The starting design is a 63-residue minibinder with three helices, set against an Activator of Hsp90 ATPase homologue 1/2-like C-terminal domain-containing protein from Actinomycetes. Every structure and every effect on binding described here is computed, not measured.

Target sequence: MIDVDHQISTVRRRLGTRMLETGEARVLTIGQTYDASVQDVWDALTNPERIPRWFLPVSGDLREGGHYRLEGNAGGTIGSCDAPTSFTASWEFGGQVSWIEVSLAAEPTGTRLELVHIAHVDDDTWERFGPGAVGVGWDMALSGLAEHLATGEAADPAEAERWTGSAEGRRFVELSSERWRQASVEFGTDEAAAHGAAERTTAFYTGAEEPEGQG

Starting binder sequence: VDDDDDDDELSYKLRELEDIVDNGGDEDEYYKILYLLKMNLPQIPNEDVDKIIELIRRWRRRR

Computed backbone of the complex, before any changes:
Amino acid sequence: MIDVDHQISTVRRRLGTRMLETGEARVLTIGQTYDASVQDVWDALTNPERIPRWFLPVSGDLREGGHYRLEGNAGGTIGSCDAPTSFTASWEFGGQVSWIEVSLAAEPTGTRLELVHIAHVDDDTWERFGPGAVGVGWDMALSGLAEHLATGEAADPAEAERWTGSAEGRRFVELSSERWRQASVEFGTDEAAAHGAAERTTAFYTGAEEPEGQG
Amino acid sequence: VDDDDDDDELSYKLRELEDIVDNGGDEDEYYKILYLLKMNLPQIPNEDVDKIIELIRRWRRRR
Repeated sequence: MIDVDHQISTVRRRLGTRMLETGEARVLTIGQTYDASVQDVWDALTNPERIPRWFLPVSGDLREGGHYRLEGNAGGTIGSCDAPTSFTASWEFGGQVSWIEVSLAAEPTGTRLELVHIAHVDDDTWERFGPGAVGVGWDMALSGLAEHLATGEAADPAEAERWTGSAEGRRFVELSSERWRQASVEFGTDEAAAHGAAERTTAFYTGAEEPEGQG
Repeated sequence: VDDDDDDDELSYKLRELEDIVDNGGDEDEYYKILYLLKMNLPQIPNEDVDKIIELIRRWRRRR
């Protein structure tokens, strides 16, 4: 049985900024320790036969310099790759580009995964949805990975989306969104602004009507 | 000459979603498309987000 509260509580969430050639970017960091070896977690992240079982089908050339595509979703180019501990990639969707950096480290109790998402997010989008816009999605991905590593079960996008509308799924989204709200306030966001963004993100992910009739 | 399809994955998904909502298409495809779109929310222009919200509202009213 999946314990939503436990899963949400075991994830670390942090915001920051980074100066890129193209200007200041927003940085979102999410991490979790899994009860699995570094090699097993690395295989789950990089093996095209395993990625579909917890995330999405992937095609392309999964090596440094290669191009990848997640079916019906983002694609990009693999940057550096230092198997079995780290890789970078672009994350391209909708004519926009962002970047991810993934790293693994052995710990006494398992393997720590850290994912850093770097993106230019304009002020209007940031105000509307905050860090939860992408952060809830990464929470869902890390939860899927945790379940895969524990049980071997396969993901189904239609079931996953249907789940977010269920009582359990709504609770997951609410708890995830609240944790990203807290990270935003810790980073310096005004509390009222962070609250409003979290509400809009929760509504979007759960399919609920926005409480204030946002247009 | 290849067709110069300026449409990206976002544009294709939005048109597909609207068709399903308008014509009462496959519920599994509706949820799948939403799942794929939501994962990339910060990379979706606000006007397209507004359209997705409208389509979700229309779909819910039919249920």

Helix 2 and the following loop form the center of the interface. Binder Lys38 makes a salt bridge with target Glu161 and hydrogen-bonds to the target backbone at Phe204 and Tyr205. Helix 1 rests on target Gly72, Phe93 and Gly94, while helix 3 covers target Arg128, Phe129 and Phe204. Each round edits the current lead, which is initially this binder.

Round 1 tests p.Val49Leu in helix 3, where valine lies against target Phe129 and Phe204. With this edit, the binder is predicted to hold the target less firmly, and valine stays. Leucine touches only Phe129, and binder Tyr35 loses its packing, suggesting that the longer side chain displaces the binder.

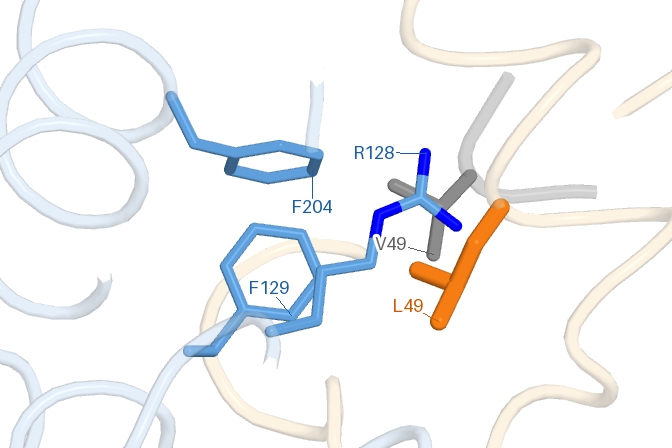
Edit p.Val49Leu near target Arg128, Phe129 and Phe204, with the old side chain gray, the new one orange and target residues blue. Only one of the repeated predictions is pictured each time, with dashes for its possible hydrogen bonds; the text counts only contacts that most of the models share.

Round 2 tests p.Glu9Pro in helix 1, where glutamate touches target Gly72 and Phe93. Introducing it is expected to leave binding about the same, and it is not kept. Proline adds target Asn73 and binder Asp8 bonds to the target Gly94 backbone, but binder Met39 leaves target Leu56, perhaps offsetting these gains.

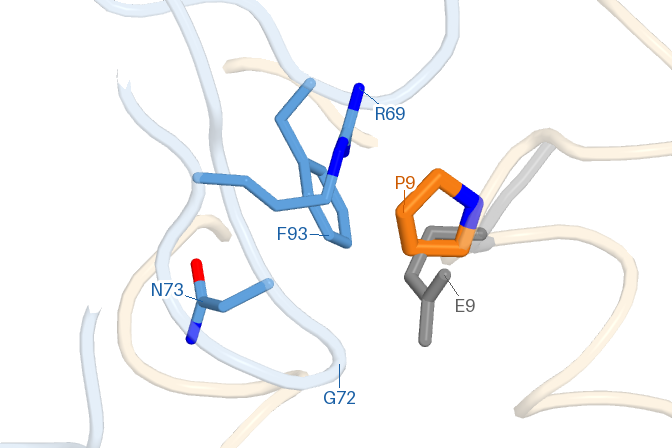
Edit p.Glu9Pro near target Gly72, Asn73 and Phe93.

Round 3 tests p.Asn40Glu in helix 2, where asparagine hydrogen-bonds to target Asn73 and Trp91 and touches Phe93. When it enters the current lead, predicted binding holds steady, so asparagine remains. Glutamate keeps the Trp91 bond but merely touches Asn73. Binder Gln43 also loses its bonds to the target backbone, which may therefore contribute little.

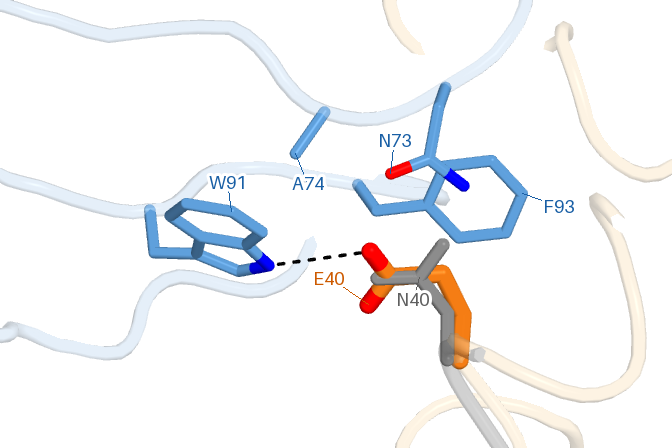
Edit p.Asn40Glu near target Asn73, Trp91 and Phe93.

Round 4 tests p.Gln43Phe in the loop, where glutamine hydrogen-bonds to the backbone of target Trp91 and Gln96. Computed binding goes up, and the edit is carried forward. The ring settles against target Trp91, Ser98, His117 and Ala119. Covering this strand surface with a nonpolar group probably repays more than the polar bonds did.

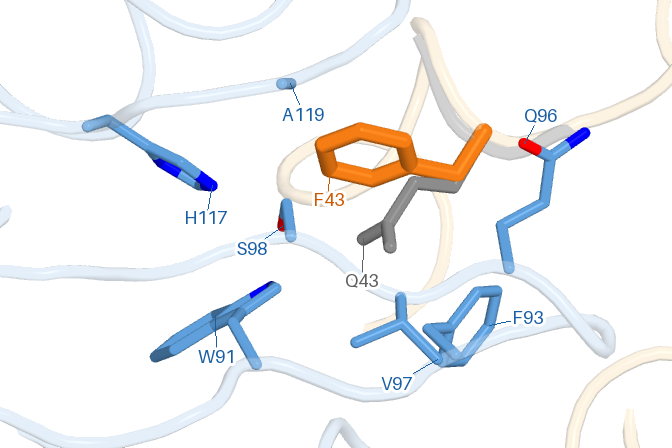
Edit p.Gln43Phe near target Trp91, Ser98, His117 and Ala119.

Round 5 combines p.Leu10Phe, p.Lys32Gln and p.Leu41Tyr. Leu10 touches target Phe93 and Gly94, Lys32 grazes target Pro157 and Ala158, and the loop's Leu41 sits among target Phe129, Ala133 and Phe204. Predicted affinity is severely compromised, and the set is dropped. Tyr41 adds target Thr201 and Tyr205, while Phe10 loses Gly94. The larger rings may crowd their sites, although no edit is isolated.

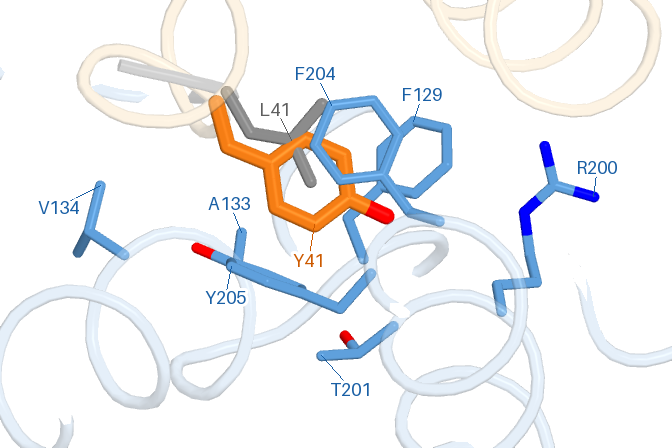
Edit p.Leu41Tyr near target Phe129, Ala133, Phe204 and Tyr205.

Round 6 combines p.Tyr31Ile, p.Leu41Phe and p.Ile53Val. Tyr31 in helix 2 lies along target Ala158, Glu161 and Arg162, Leu41 occupies the site just described, and Ile53 in helix 3 meets target Phe204. With these edits, the modelled binder holds the target far less firmly, and none is kept. All retain their partners and Phe41 adds target Tyr205, but helix 1 loses contacts. A ring at position 41 is again a plausible, unproven cause.

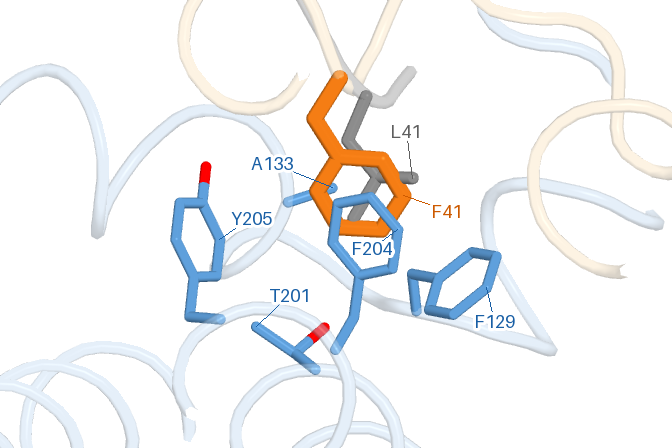
Edit p.Leu41Phe near target Phe129, Ala133, Phe204 and Tyr205.

Round 7 repeats p.Val49Leu, against target Phe129 and Phe204, now with binder Phe43 present. Introducing it is predicted to lower binding, so valine stays. Leucine keeps both partners this time, but Phe43 shifts from target Trp91 toward Val134. In both backgrounds, the extra bulk seems to disturb packing elsewhere.

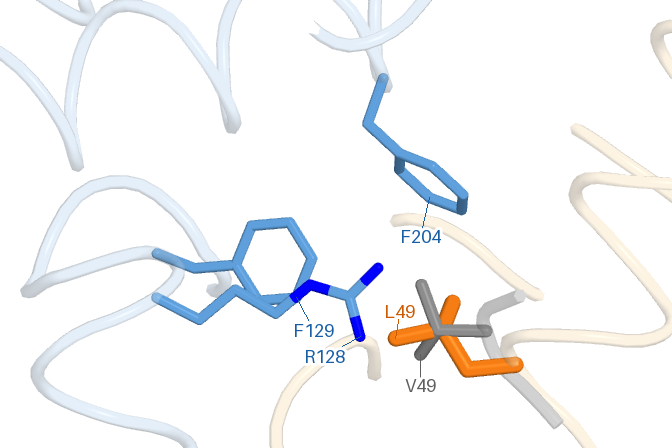
Edit p.Val49Leu near target Arg128, Phe129 and Phe204.

Round 8 combines p.Glu9Met, p.Lys13Leu and p.Tyr35Trp. Glu9 and Lys13 touch target Gly72, and Tyr35 in helix 2 contacts target Leu56, Met140, Pro157 and Ala160. When these enter the current lead, computed binding holds steady, and they are not adopted. Met9 and Leu13 reach target Phe93, while Trp35 trades Met140 for target Phe55 and Glu161, apparently an even exchange overall.

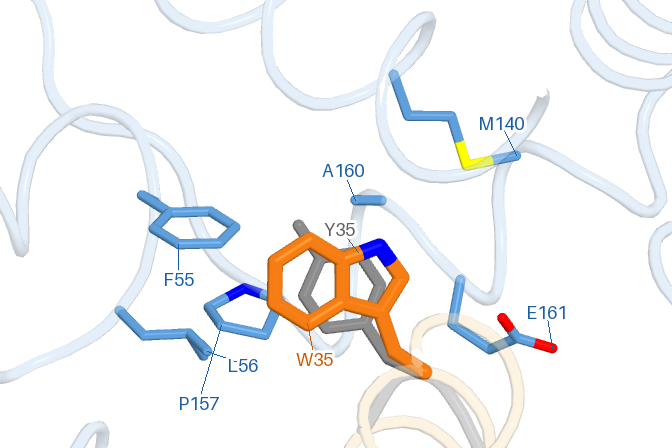
Edit p.Tyr35Trp near target Phe55, Leu56, Met140 and Pro157.

Round 9 tests p.Leu34Gln in helix 2, where leucine leans on target Glu161. Predicted binding goes down sharply, and leucine is retained. Glutamine still touches Glu161, yet helix 1 loses contacts with target Gly72 and Gly94. Leucine may help position the binder's own helices, a role that suits a polar amide poorly.

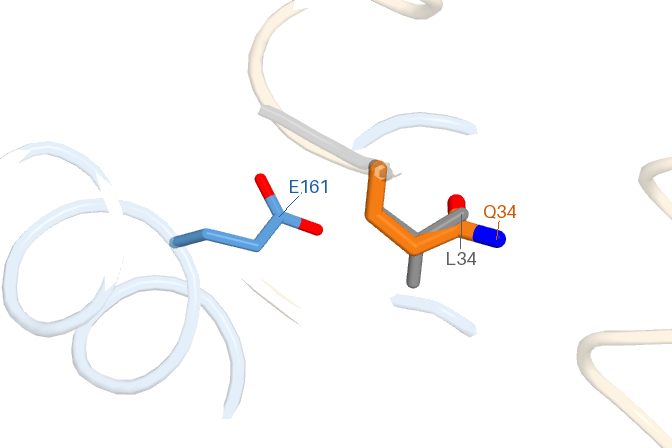
Edit p.Leu34Gln near target Glu161.

Round 10 tests p.Tyr31Gln, replacing the ring that spans target Ala158, Glu161 and Arg162. Modelled affinity is compromised, and the edit is discarded. Glutamine only brushes target Glu161 and Thr164, and binder Tyr35 loses target Leu56 and Met140. The broad tyrosine probably helps seat this stretch of helix 2.

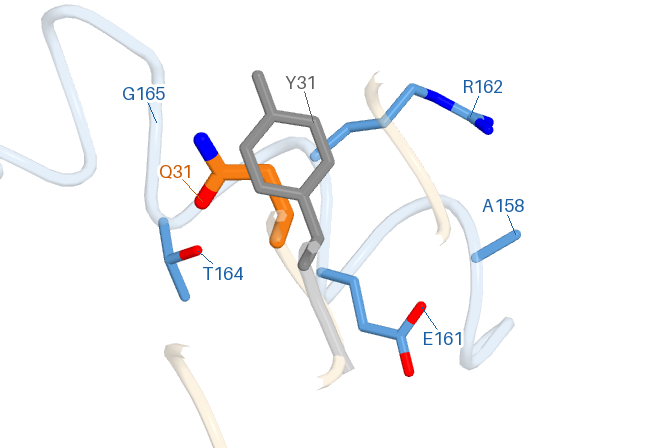
Edit p.Tyr31Gln near target Ala158, Glu161, Arg162 and Thr164.

Round 11 combines p.Glu9Met, p.Asp28Asn and p.Ile53Arg. Glu9 touches target Gly72, Asp28 in helix 2 forms a salt bridge with target Arg162, and Ile53 meets target Phe204. With these edits, the binder is predicted to hold the target more firmly, and all are carried forward. Met9 adds target Arg69, Asn73 and Phe93, and Asn28 hydrogen-bonds to Arg162. Arg53 keeps Phe204, reaches target Glu209 and Glu210, and bonds to the Ala208 backbone. Binder Lys32 also pairs with target Glu71. A long cationic side chain plausibly suits the target's acidic tail, but the gain belongs to the set.

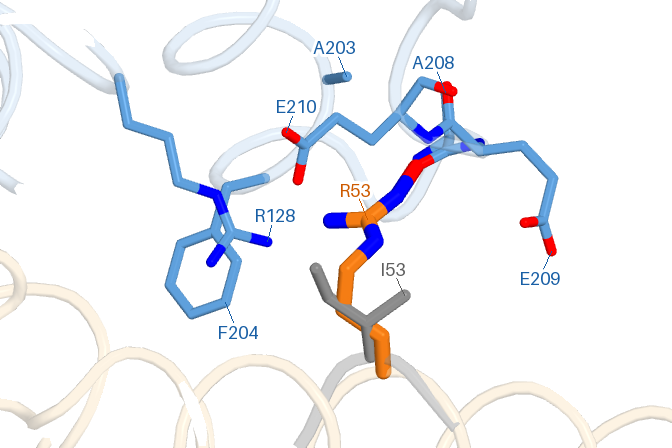
Edit p.Ile53Arg near target Phe204, Ala208, Glu209 and Glu210.

Round 12 combines p.Leu10Arg, p.Tyr31Phe and p.Ile44Tyr. Leu10 rests on target Phe93 and Gly94, Tyr31 spans target Ala158, Glu161 and Arg162, and the loop's Ile44 grazes Phe93. Introducing them is expected to lower binding greatly, and they are dropped. Arg10 bonds to the Gly94 backbone, Phe31 keeps its partners and Tyr44 meets Phe93. The Lys32 salt bridge and some packing elsewhere disappear, but the contacts do not readily explain so large a loss.

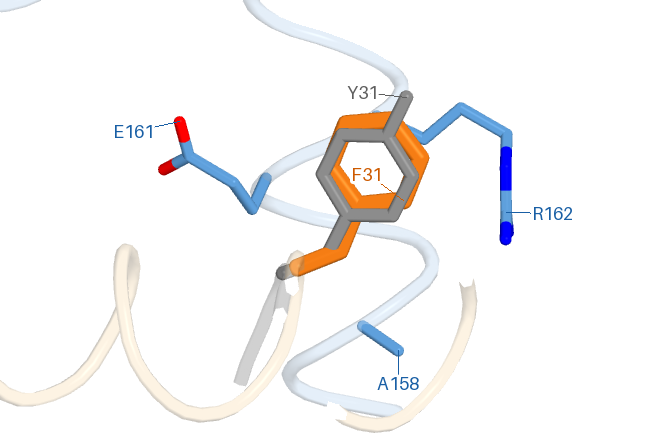
Edit p.Tyr31Phe near target Ala158, Glu161 and Arg162.

Round 13 combines p.Pro42Ala, p.Asn46Ala and p.Arg53Ile. The loop's Pro42 touches target Val121, Ala133 and Val134, Asn46 in helix 3 hydrogen-bonds to target Arg128, and Arg53 spans target Phe204 and the acidic tail. When these enter the current lead, predicted binding holds steady, and they are not kept. Ala42 gains a backbone-to-backbone hydrogen bond with Ala133, while Ala46 loses its bond and Ile53 retains only Phe204. Alanine has the backbone NH that proline lacks, which may compensate for those losses.

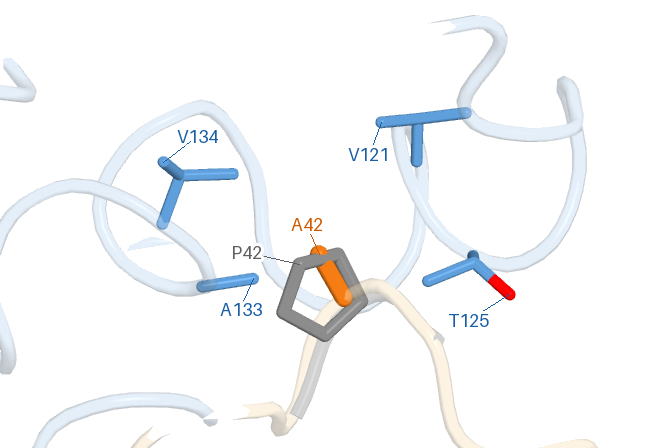
Edit p.Pro42Ala near target Val121, Ala133 and Val134.

Round 14 combines p.Leu36Asn, p.Met39Phe and p.Pro42Ala. In helix 2, Leu36 touches target Leu56 and Gly72 and bonds through its backbone to Asn73, while Met39 meets only target Phe55. Pro42 sits as before. Computed binding goes up, and this design becomes the current lead. Asn36 hydrogen-bonds to target Asn73 and the Glu71 backbone, Phe39 adds target Trp91, Gly137 and Trp138, and Ala42 again bonds to Ala133. Polar pairing with the target loop and fuller aromatic packing may both help, though their shares are unresolved.

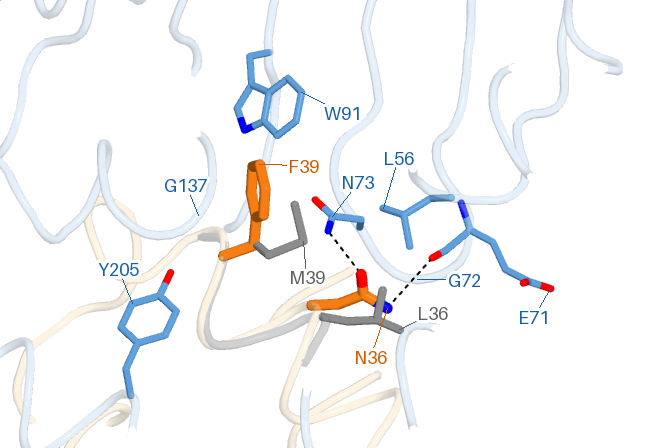
Edits p.Met39Phe and p.Leu36Asn near target Glu71, Asn73, Trp91 and Gly137.

Round 15 combines p.Asn40Ser, p.Ala42Glu and p.Phe43Tyr. Asn40 bonds to target Asn73 and Trp91, Ala42 bonds to target Ala133, and Phe43 covers the target strands. Predicted affinity is compromised, and the set is rejected. Ser40 loses its hydrogen bonds, Glu42 exchanges the Ala133 bond for one to target His117, and Tyr43 bonds to target Ser98 but leaves His117 and Ala119. The new polar contacts apparently fail to replace what is lost.

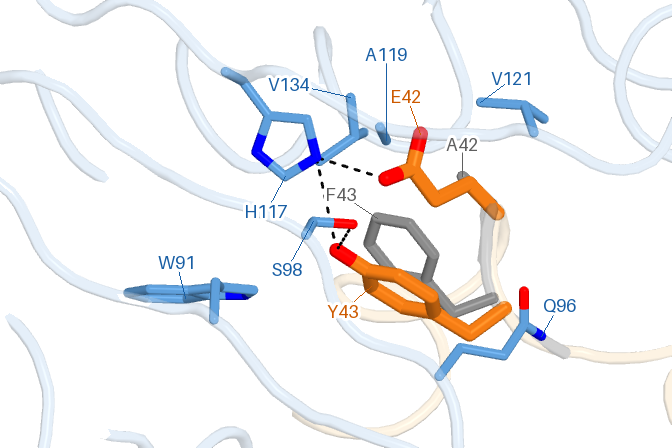
Edits p.Phe43Tyr and p.Ala42Glu near target Trp91, Ser98, His117 and Val134.

Round 16 tests p.Glu27Lys in helix 2, where glutamate only skims target Arg162. With this edit, the binder is predicted to hold the target about as firmly, and the current lead stands. Lysine finds no stable partner, so the position is probably too peripheral for its charge to matter.

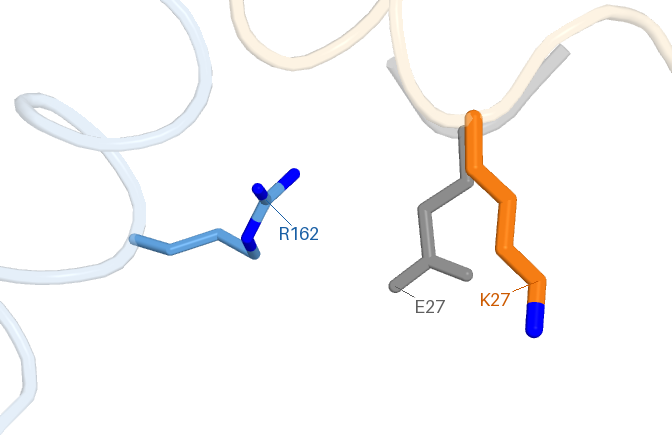
Edit p.Glu27Lys near target Arg162.

The best design overall comes from round 14 and is predicted to bind far better than the start. It carries p.Glu9Met, p.Asp28Asn, p.Leu36Asn, p.Met39Phe, p.Pro42Ala, p.Gln43Phe and p.Ile53Arg.

Final binder sequence: VDDDDDDDMLSYKLRELEDIVDNGGDENEYYKILYNLKFNLAFIPNEDVDKIRELIRRWRRRR

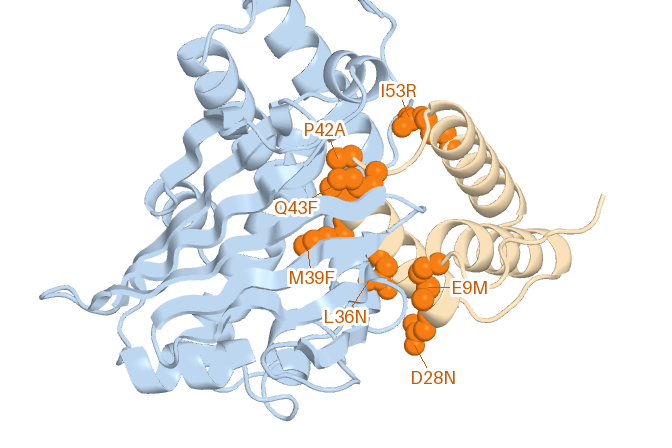
The final complex, with the target pale blue, the binder pale orange and side chains that differ from the start as orange spheres.

Against this target, the predictions favor an interface carried by helix 2 and the following loop. The clearest preference is phenylalanine at binder position 43, over the target strands around Trp91 and His117. Supported only as a group are phenylalanine at 39 among the target's aromatic residues, asparagine at 36 beside its Glu71–Asn73 loop, and alanine at 42 for a backbone bond. Methionine at 9, asparagine at 28 and arginine at 53, near the acidic tail, likewise help as a set. Binder Lys38 appears to be a central polar anchor, although no edit tests it.

The predictions also favor keeping a compact valine at binder position 49, a nonpolar leucine at 34 and a broad tyrosine at 31. They argue against added bulk at 49 and glutamine at 31 or 34. Less certainly, because the edits come in combinations, they disfavor rings at 41, replacement of binder Leu10, and more polar side chains at 42 and 43. Extra contacts at one site are a poor guide when packing elsewhere is lost.